Interface mutations in a minibinder against a DUF3168 domain-containing protein

The target is a DUF3168 domain-containing protein.

Target sequence: MSRHPIVRIYNLLIKDDDLKTLLKSEKSPKIFTFDIPENYQKKEYTPLIRITEILLENTLYRDGDSEYYRFLFAVEAMGNDINTTHAVSERVNDIVKSHNGRVISRDLSKEDKLGIFNQMNEYQIILPVKETL

Starting binder sequence: GEAELRALFERIRGMFRSRKHTPEELEDVVHRFLAVLRASGDVTEEEIARMRRLLAAHRRAREEGEGLRAHLALADIYIFARQLLKNYLVRHQ

The predicted pose of the binder on its target:
């Protein structure tokens, strides 16, 4: 059985207890794929995470059927202070690294009027096409 | 070519990072970025239309004073430009 890689990344993040603590919610951590619903686009709902696909391709093909995805994706950690934003982003880095991924680039941005920091990291992860139990 | 595309991408990245630009400045750089891709056949009309919709959404959010929505629209533009650049690089090794 194979789910889309973005769903697999979402599931890694949503089930991580340390990340849920950093997002201040055990039951409803604000983690979204692609779009943040308009009603959550407010400072009061920070910290927020958004996951976006950059590139998905198959890689490492061989006779005898081993097949992998090379998945590039962005994770934005948005928070109302730089240290909280950093902590969220660093935990995402750790989760991705523990699953055969790495950080490709990091961009920090701040919206001055709202005081919202956005740490956007690009990751690469190599995932088997078939999920194992 | 690739050098010009990367330079325009870095300008878009700089605008995302600083957030100190006018909508006109962003649109100009993005249109130039798309023009380079179009000239080499590395962007579809659907992708161009998608970027134009993102630029319009960003301008609307800026004009309405919707700060977070404008931030997210800018991030969308940057991420999509990164997608287009990565696709270009894959095609051209």
């Amino acid at each position: 059985m194979s789910r889309h890689p973005i769903v697999r990344i979402y599931n890694l993040l949503i089930k991580d207890d340390d990340l849920k603590t950093l997002l201040k919610s055990e039951k409803s951590p604000k983690i979204f794929t692609f779009d943040i619903p308009e009603n959550y686009q407010k400072k009061e709902y920070t910290p927020l995470i958004r996951i976006t696909e950059i590139l998905l391709e198959n890689t490492l093909y061989r006779d005898g059927d081993s097949e992998y995805y090379r998945f590039l994706f962005a994770v934005e950690a948005m928070g109302n202070d730089i240290n909280t934003t950093h902590a969220v982003s660093e935990r995402v880095n750790d989760i991705v690294k523990s699953h055969n991924g790495r950080v490709i680039s990091r961009d920090l941005s701040k919206e001055d009027k709202l005081g919202i920091f956005n740490q956007m990291n690009e990751y690469q992860i190599i995932l088997p096409v078939k999920e194992t139990l | 070519g690739e050098a010009e595309l990367r330079a325009l991408f870095e300008r878009i990245r700089g605008m995302f990072r600083s957030r100190k630009h006018t909508p006109e400045e962003l649109e100009d750089v993005v249109h130039r970025f798309l023009a380079v891709l179009r000239a080499s056949g590395d962007v579809t009309e659907e992708e161009i239309a998608r970027m134009r919709r993102l630029l319009a959404a960003h301008r609307r959010a800026r004009e309405e004073g919707e700060g977070l929505r404008a931030h997210l629209a800018l991030a969308d533009i940057y991420i999509f430009a990164r997608q287009l650049l990565k696709n270009y690089l894959v095609r051209h090794q």

All structures and binding effects described here come from a structure prediction model, so they are plausible estimates and not measurements.

Round 1. The mutation p.Gln83Trp replaces a glutamine in binder helix 4 that hydrogen bonds to the backbone of target Glu53 and rests against target Ile54. Predicted affinity decreases sharply relative to the starting design. Trp83 still touches Ile54 and now bonds to its backbone, but the hydrogen bonds from binder Phe16 to target Ser109 and from binder Arg82 to target Ser105 disappear. The bulky indole probably shifts the binder enough to disturb distant contacts.

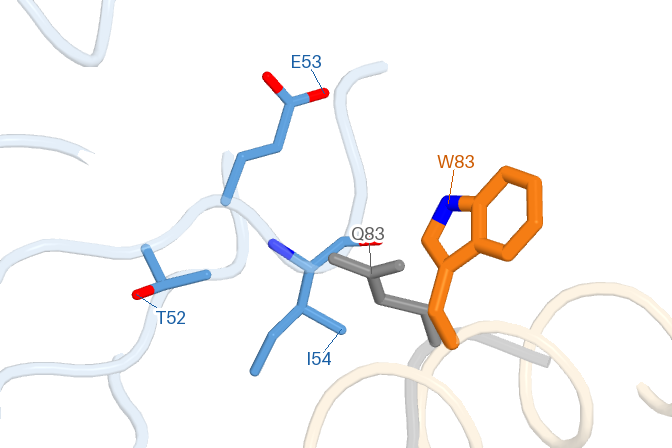
Binder mutation p.Gln83Trp, with the old side chain in gray, the new one in orange, and target Thr52, Glu53 and Ile54 in blue. Here and below, any dashes link polar atoms that lie close in one sampled model; the text counts only contacts that most of the models share.

Round 2. At the same position, p.Gln83Asn shortens by one methylene the amide side chain that reaches target Glu53 and Ile54. The variant comes out far behind the starting design in the prediction. Asn83 keeps the Ile54 contact without the backbone hydrogen bond, and binder Phe16 loses its hold on target Ser109. Glutamine appears to have the length needed to reach this strand.

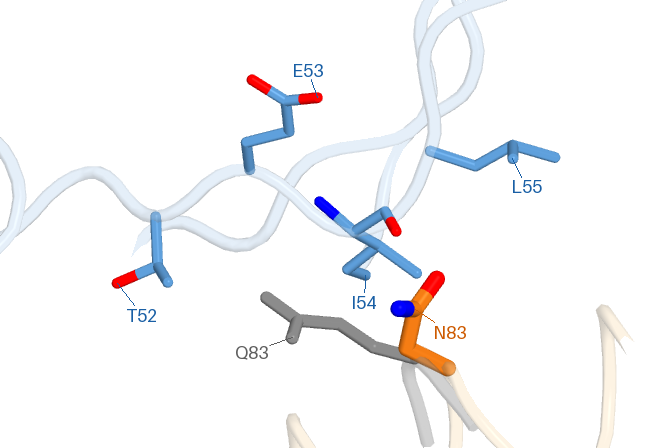
Binder mutation p.Gln83Asn beside target Thr52, Glu53, Ile54 and Leu55.

Round 3. Binder Leu68, in helix 4, lies against target Gln41 and Lys42, and p.Leu68Gln gives it a polar side chain of similar size. The modelled interaction gets much weaker. The binder cannot be placed reliably, so no new contacts can be assigned. Although both target neighbours are polar, their aliphatic portions may need a nonpolar partner.

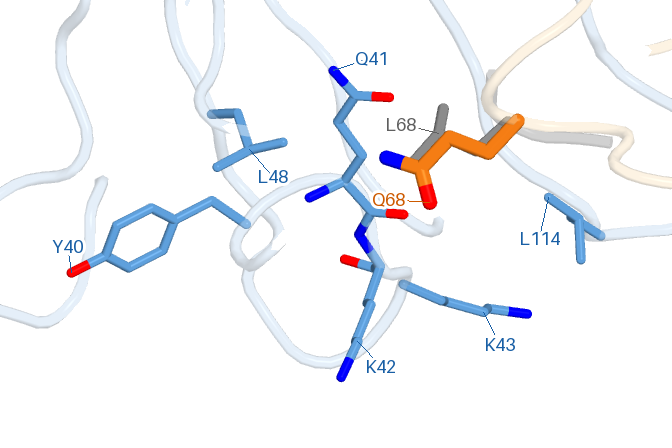
The p.Leu68Gln variant laid onto the earlier design's pose, near target Gln41, Lys42, Leu48 and Leu114.

Round 4. With p.Ile79Leu, an isomer replaces the helix 4 isoleucine that sits on target strand residues Thr52 and Met120. The change is predicted to destabilize the complex severely, and no dependable binding orientation emerges. Hydrophobicity is hardly altered, so the starting interface may be sensitive to a small change in shape, but there are no contacts to confirm this.

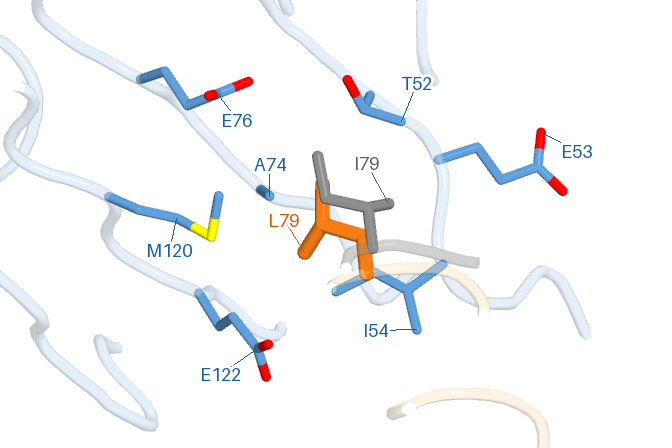
Binder mutation p.Ile79Leu among target Thr52, Ile54, Ala74, Glu76 and Met120.

Round 5. In binder helix 1, p.Phe16Thr replaces a residue that covers target Asp107, Ser109 and Met120 and makes a backbone hydrogen bond with Ser109. Predicted affinity decreases. Thr16 has no lasting contact with the target, and binder Tyr78 moves its hydrogen bond from target Asp107 to target Glu122. Threonine is probably too small to span the gap that the phenyl ring fills.

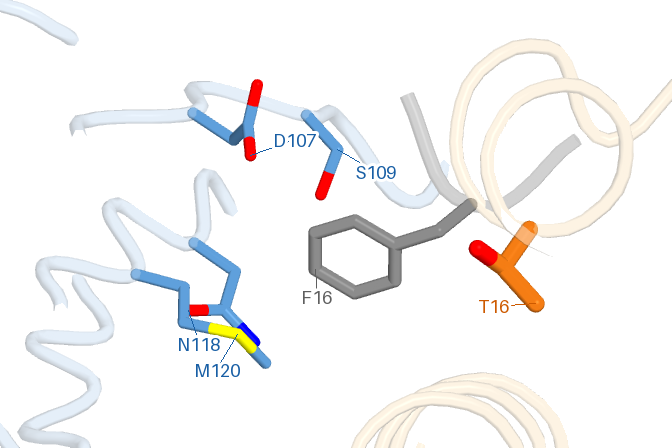
Binder mutation p.Phe16Thr with target Asp107, Ser109, Asn118 and Met120.

Round 6. The mutation p.Leu72Asn puts a small amide in place of binder Leu72, which contacts target Ile36, Gln41 and Met78 from helix 4. In the prediction, this variant falls far behind the starting design. The binder docks differently, with Asn72 making a backbone hydrogen bond to target Arg102. The largely nonpolar patch around the leucine probably helps fix the original orientation and offers little to asparagine.

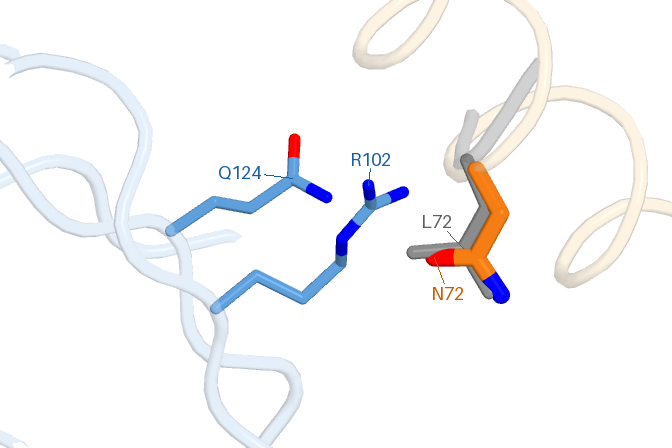
Binder mutation p.Leu72Asn, with the old binder laid onto the variant's pose, beside target Arg102 and Gln124.

Round 7. Binder Arg69, in helix 4, only grazes target Gln41, and p.Arg69Leu makes it shorter and uncharged. A large decrease in predicted affinity follows. Leu69 is just as marginal a neighbour of Gln41, and the only contact lost is the hydrogen bond from binder Arg82 to target Ser105. The contacts do not explain an effect of this size.

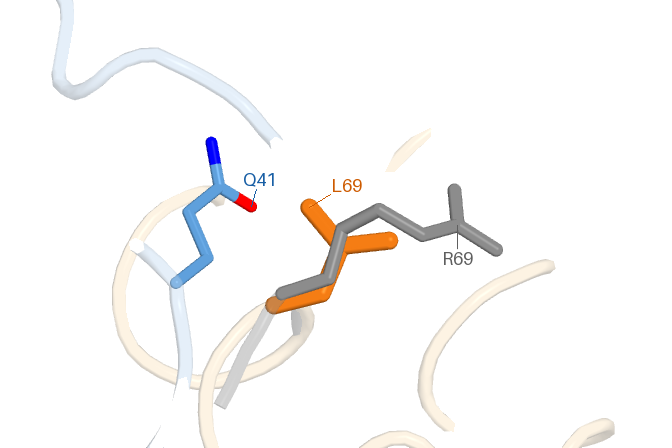
Binder mutation p.Arg69Leu next to target Gln41.

Round 8. The mutation p.Ala75Ser adds a hydroxyl to a helix 4 alanine in light contact with target Arg50, Glu76, Asn118 and Met120. The modelled interaction gets weaker. Ser75 gains a hydrogen bond to Glu76, while those from binder Phe16 to target Ser109 and from binder Arg82 to target Ser105 are lost. The new bond may not repay these losses and the cost of removing water from the hydroxyl.

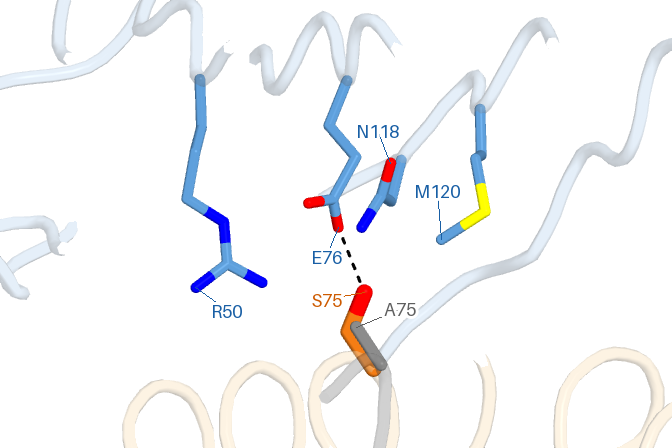
Binder mutation p.Ala75Ser facing target Arg50, Glu76, Asn118 and Met120.

Round 9. With p.Leu68Ser, a small polar residue replaces the binder leucine that meets target Gln41 and Lys42. This is predicted to destabilize the complex greatly, and the position of the binder becomes uncertain. Serine and glutamine differ in size yet fare alike, which suggests that the loss of nonpolar surface is their common problem.

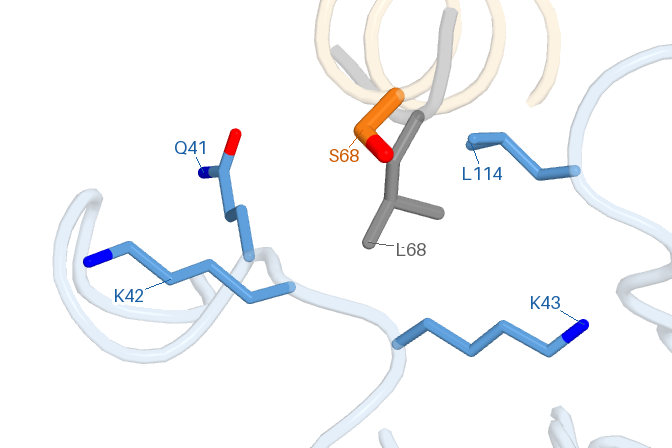
The p.Leu68Ser variant laid onto the earlier design's pose, near target Gln41, Lys42, Lys43 and Leu114.

Round 10. Binder His71, in helix 4, leans on target Glu111, and p.His71Arg offers that acidic residue a longer, positively charged neighbour. Predicted affinity drops steeply. Arg71 forms no salt bridge with Glu111, and instead touches target Asn118 and hydrogen bonds to target Ser109. Binder Phe16 loses its own contacts with Ser109, so the arginine may be displacing helix 1 from that strand.

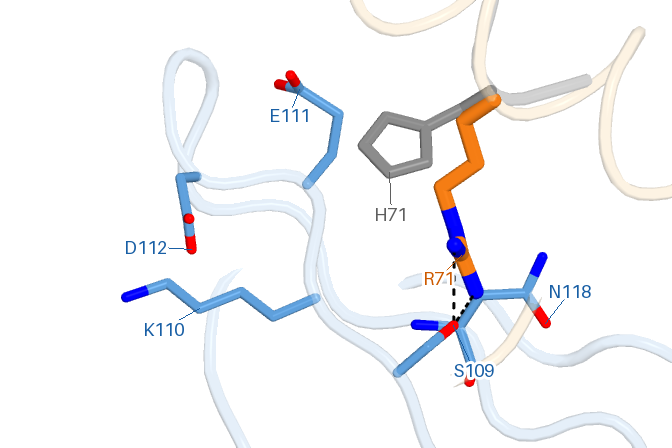
Binder mutation p.His71Arg with target Ser109, Glu111 and Asn118.

Round 11. The mutation p.Ile79His brings an imidazole to the binder position that rests on target Thr52 and Met120. The variant comes out far behind in the prediction, leaving the starting sequence as the best design so far. No trustworthy arrangement of the complex is obtained. A flat, polar ring is probably a poor substitute for an aliphatic group on this surface.

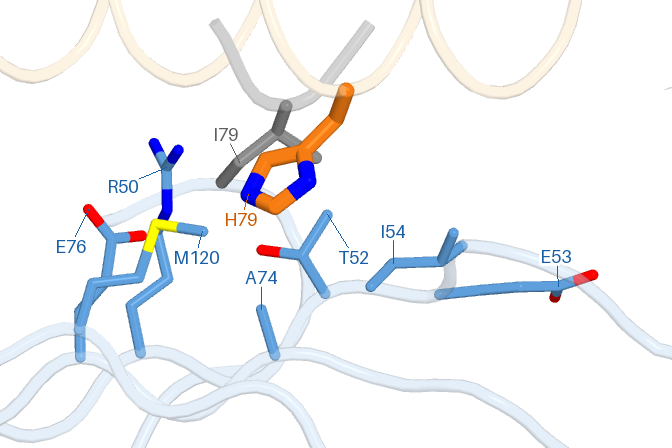
Binder mutation p.Ile79His among target Arg50, Thr52, Ala74, Glu76 and Met120.

Round 12. With p.Leu68Phe, a larger, aromatic residue replaces the binder leucine beside target Gln41 and Lys42. The modelled interaction gets stronger, and the mutation is carried forward. Phe68 keeps both contacts and also reaches target Leu48, Met78, Leu114 and Ile116. The ring appears to fill a hydrophobic pocket that leucine only borders, which would also account for the poor showing of glutamine and serine.

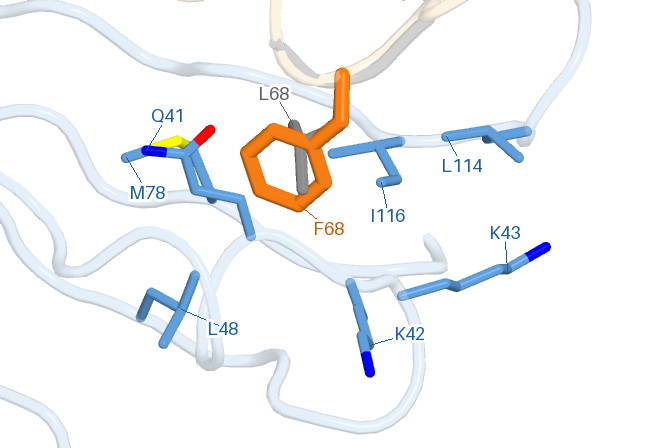
Binder mutation p.Leu68Phe with target Gln41, Lys42, Leu48, Met78, Leu114 and Ile116.

Round 13. On the Phe68 design, p.Tyr78Arg replaces a helix 4 tyrosine that hydrogen bonds to target Asp107 and lies against both it and target Met120. Predicted affinity increases, making this the best design so far. Arg78 forms a salt bridge with Asp107 and retains the Met120 contact, while binder Arg82 gives up its links to target Asp107 and Ser105. The flexible arginine may fit between the aspartate and the methionine more easily than tyrosine does, although this comparison cannot separate charge from shape.

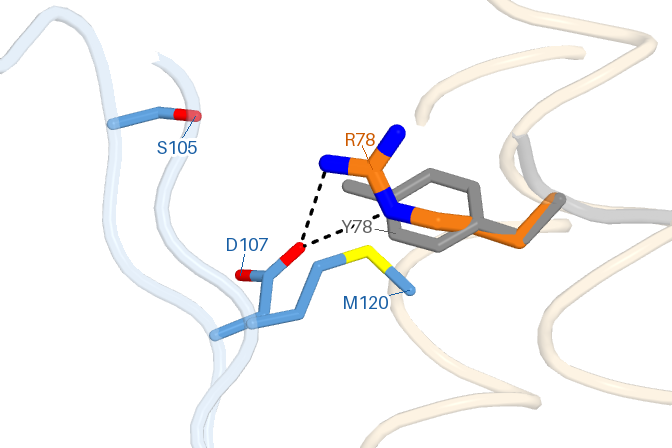
Binder mutation p.Tyr78Arg beside target Ser105, Asp107 and Met120.

Round 14. The mutation p.Ile79Leu is now made in the binder carrying Phe68 and Arg78, where the isoleucine still contacts target Thr52 and Met120. Predicted affinity is essentially unchanged, and Ile79 stays. Leu79 touches the same residues, and binder Lys86 picks up a contact with target Ile54. The contrast with round 4 suggests that an interface better anchored elsewhere can absorb a change in branching, though neither retained mutation can be credited alone.

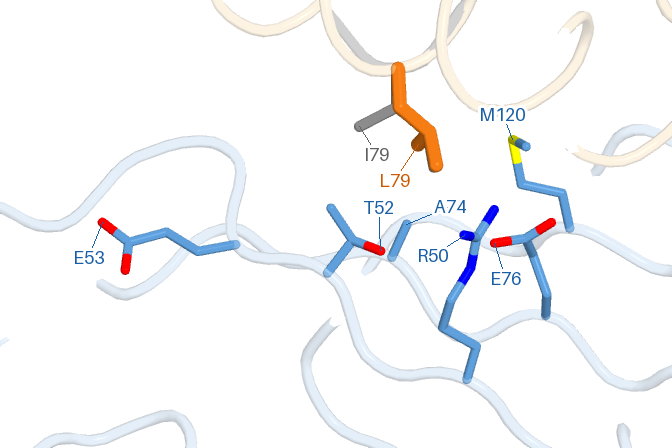
Binder mutation p.Ile79Leu with target Arg50, Thr52, Ala74, Glu76 and Met120.

Round 15. Binder Arg17, in helix 1, lies against target Asp107 and forms a salt bridge with it; p.Arg17His substitutes a shorter, mostly neutral ring. The prediction puts the variant behind the best design so far. His17 leaves Asp107 and hydrogen bonds to the backbone of target Leu108. That bond probably fails to make up for losing all contact between this position and the aspartate.

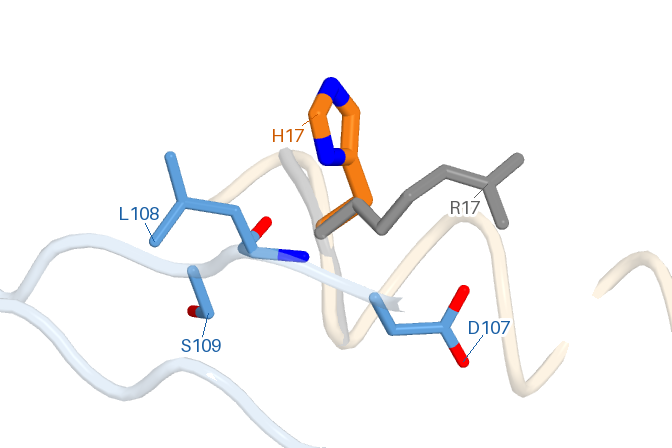
Binder mutation p.Arg17His alongside target Asp107, Leu108 and Ser109.

Round 16. The mutation p.Arg17Val exchanges the same salt-bridging partner of target Asp107 for a small nonpolar residue. The modelled interaction is about as strong as before, and Arg17 is retained. Val17 stays in touch with Asp107, and binder Arg13 also settles against that aspartate. Taken with the histidine result, this suggests that contact with Asp107 matters more at position 17 than a positive charge.

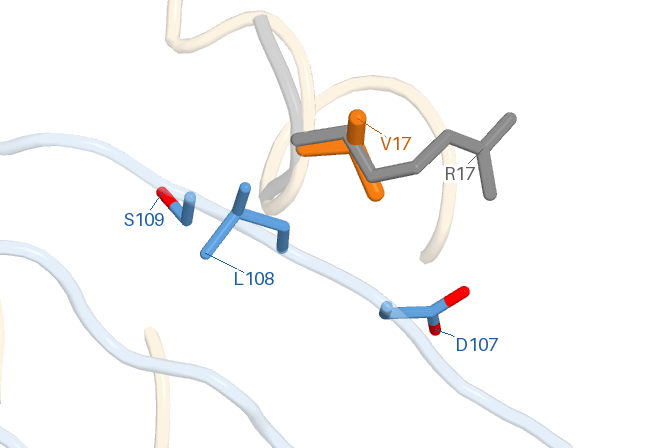
Binder mutation p.Arg17Val alongside target Asp107, Leu108 and Ser109.

Round 17. In the best design so far, binder His71 touches target Asn118 and hydrogen bonds to it; p.His71Met substitutes a flexible, nonpolar chain. The mutation is predicted to stabilize the complex and is kept. Met71 contacts target Met78, Glu111 and Ile116, while binder Ile79 reaches target Ala74 and binder Arg82 closes on target Glu122. Because target Met78 and Ile116 also meet binder Phe68, the methionine probably extends the same hydrophobic cluster.

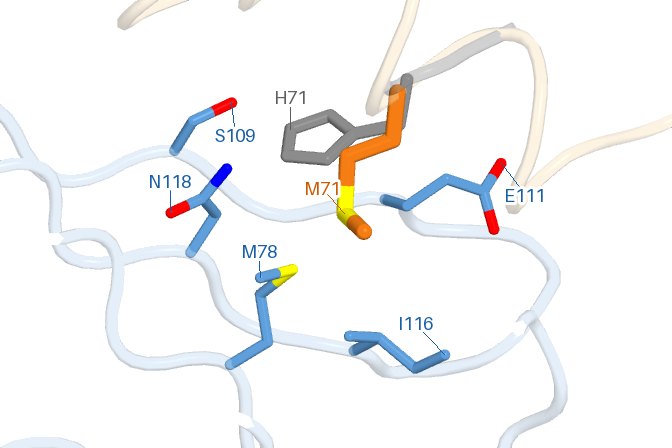
Binder mutation p.His71Met among target Met78, Glu111, Ile116 and Asn118.

Round 18. With p.Arg78Phe, an uncharged ring replaces the binder arginine that pairs with target Asp107 and lies on target Met120. The variant comes out about level in the prediction, so Arg78 remains. Phe78 rests against both target residues, and binder Arg13 adds close contact with Asp107. The salt bridge therefore seems dispensable in this background, where nonpolar packing may serve equally well.

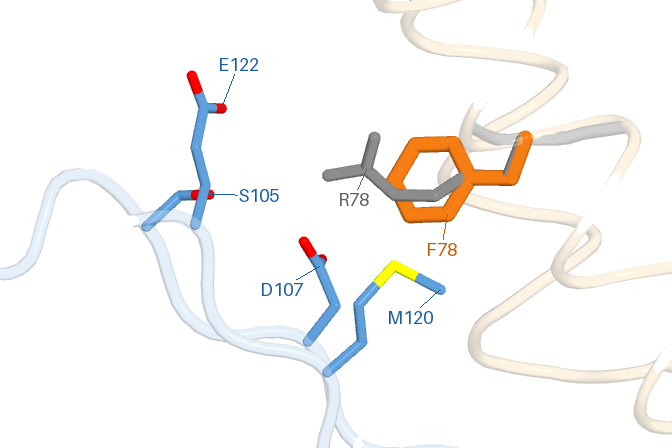
Binder mutation p.Arg78Phe with target Ser105, Asp107, Met120 and Glu122.

Round 19. The mutation p.Met71Trp enlarges the binder residue lodged against target Met78, Glu111 and Ile116. Predicted affinity decreases, and Met71 stays. Trp71 keeps those neighbours, adds target Phe117 and Asn118, and hydrogen bonds to target Ser109. However, binder Phe68 loses target Leu48 and binder Ile79 loses target Ala74. The rigid indole may gain its own contacts by lifting helix 4 away from others.

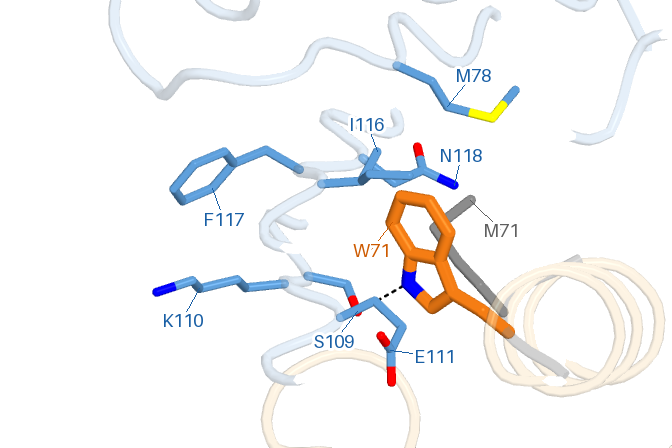
Binder mutation p.Met71Trp among target Met78, Ser109, Glu111, Ile116, Phe117 and Asn118.

The best design overall is that of round 17, which combines p.Leu68Phe, p.His71Met and p.Tyr78Arg. It comes out far ahead of the starting design in the prediction, and its interface is modelled with confidence.

Final binder sequence: GEAELRALFERIRGMFRSRKHTPEELEDVVHRFLAVLRASGDVTEEEIARMRRLLAAHRRAREEGEGFRAMLALADIRIFARQLLKNYLVRHQ

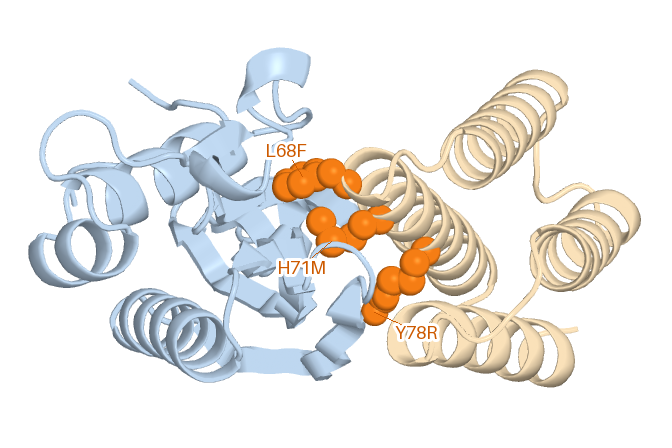
The whole final complex, with the target in pale blue, the binder in pale orange, and the side chains that differ from the start as orange spheres.

Against this target, the predictions favor a hydrophobic face on binder helix 4. An aromatic ring at position 68 reaches target Leu48, Met78, Leu114 and Ile116, and a flexible methionine at 71 and a leucine at 72 extend that patch. Alanine is preferred to serine at 75. Position 79 calls for an aliphatic side chain over target Thr52 and Met120, with isoleucine the safer choice because tolerance of leucine depends on the background.

Around this core, the predictions favor a large ring at binder position 16 and a glutamine at 83 that reaches the backbone of target Glu53. Arginine and phenylalanine serve about equally at 78, as do arginine and valine at 17, and all of them keep contact with target Asp107. Binder Arg13, Arg19, Asp76 and Arg82 form modelled salt bridges with target Asp107, Glu111, Arg50 and Glu122, respectively, although no mutation tests them directly.

The changes predicted to weaken binding are polar residues at binder positions 68, 72 and 79, threonine at 16, histidine at 17, arginine or tryptophan at 71, a shorter or bulkier residue at 83 and, for unclear reasons, leucine at 69. Overall, the predictions favor side chains that fill the target's nonpolar patches without crowding them, and an added hydrogen bond alone is no sign of a better design.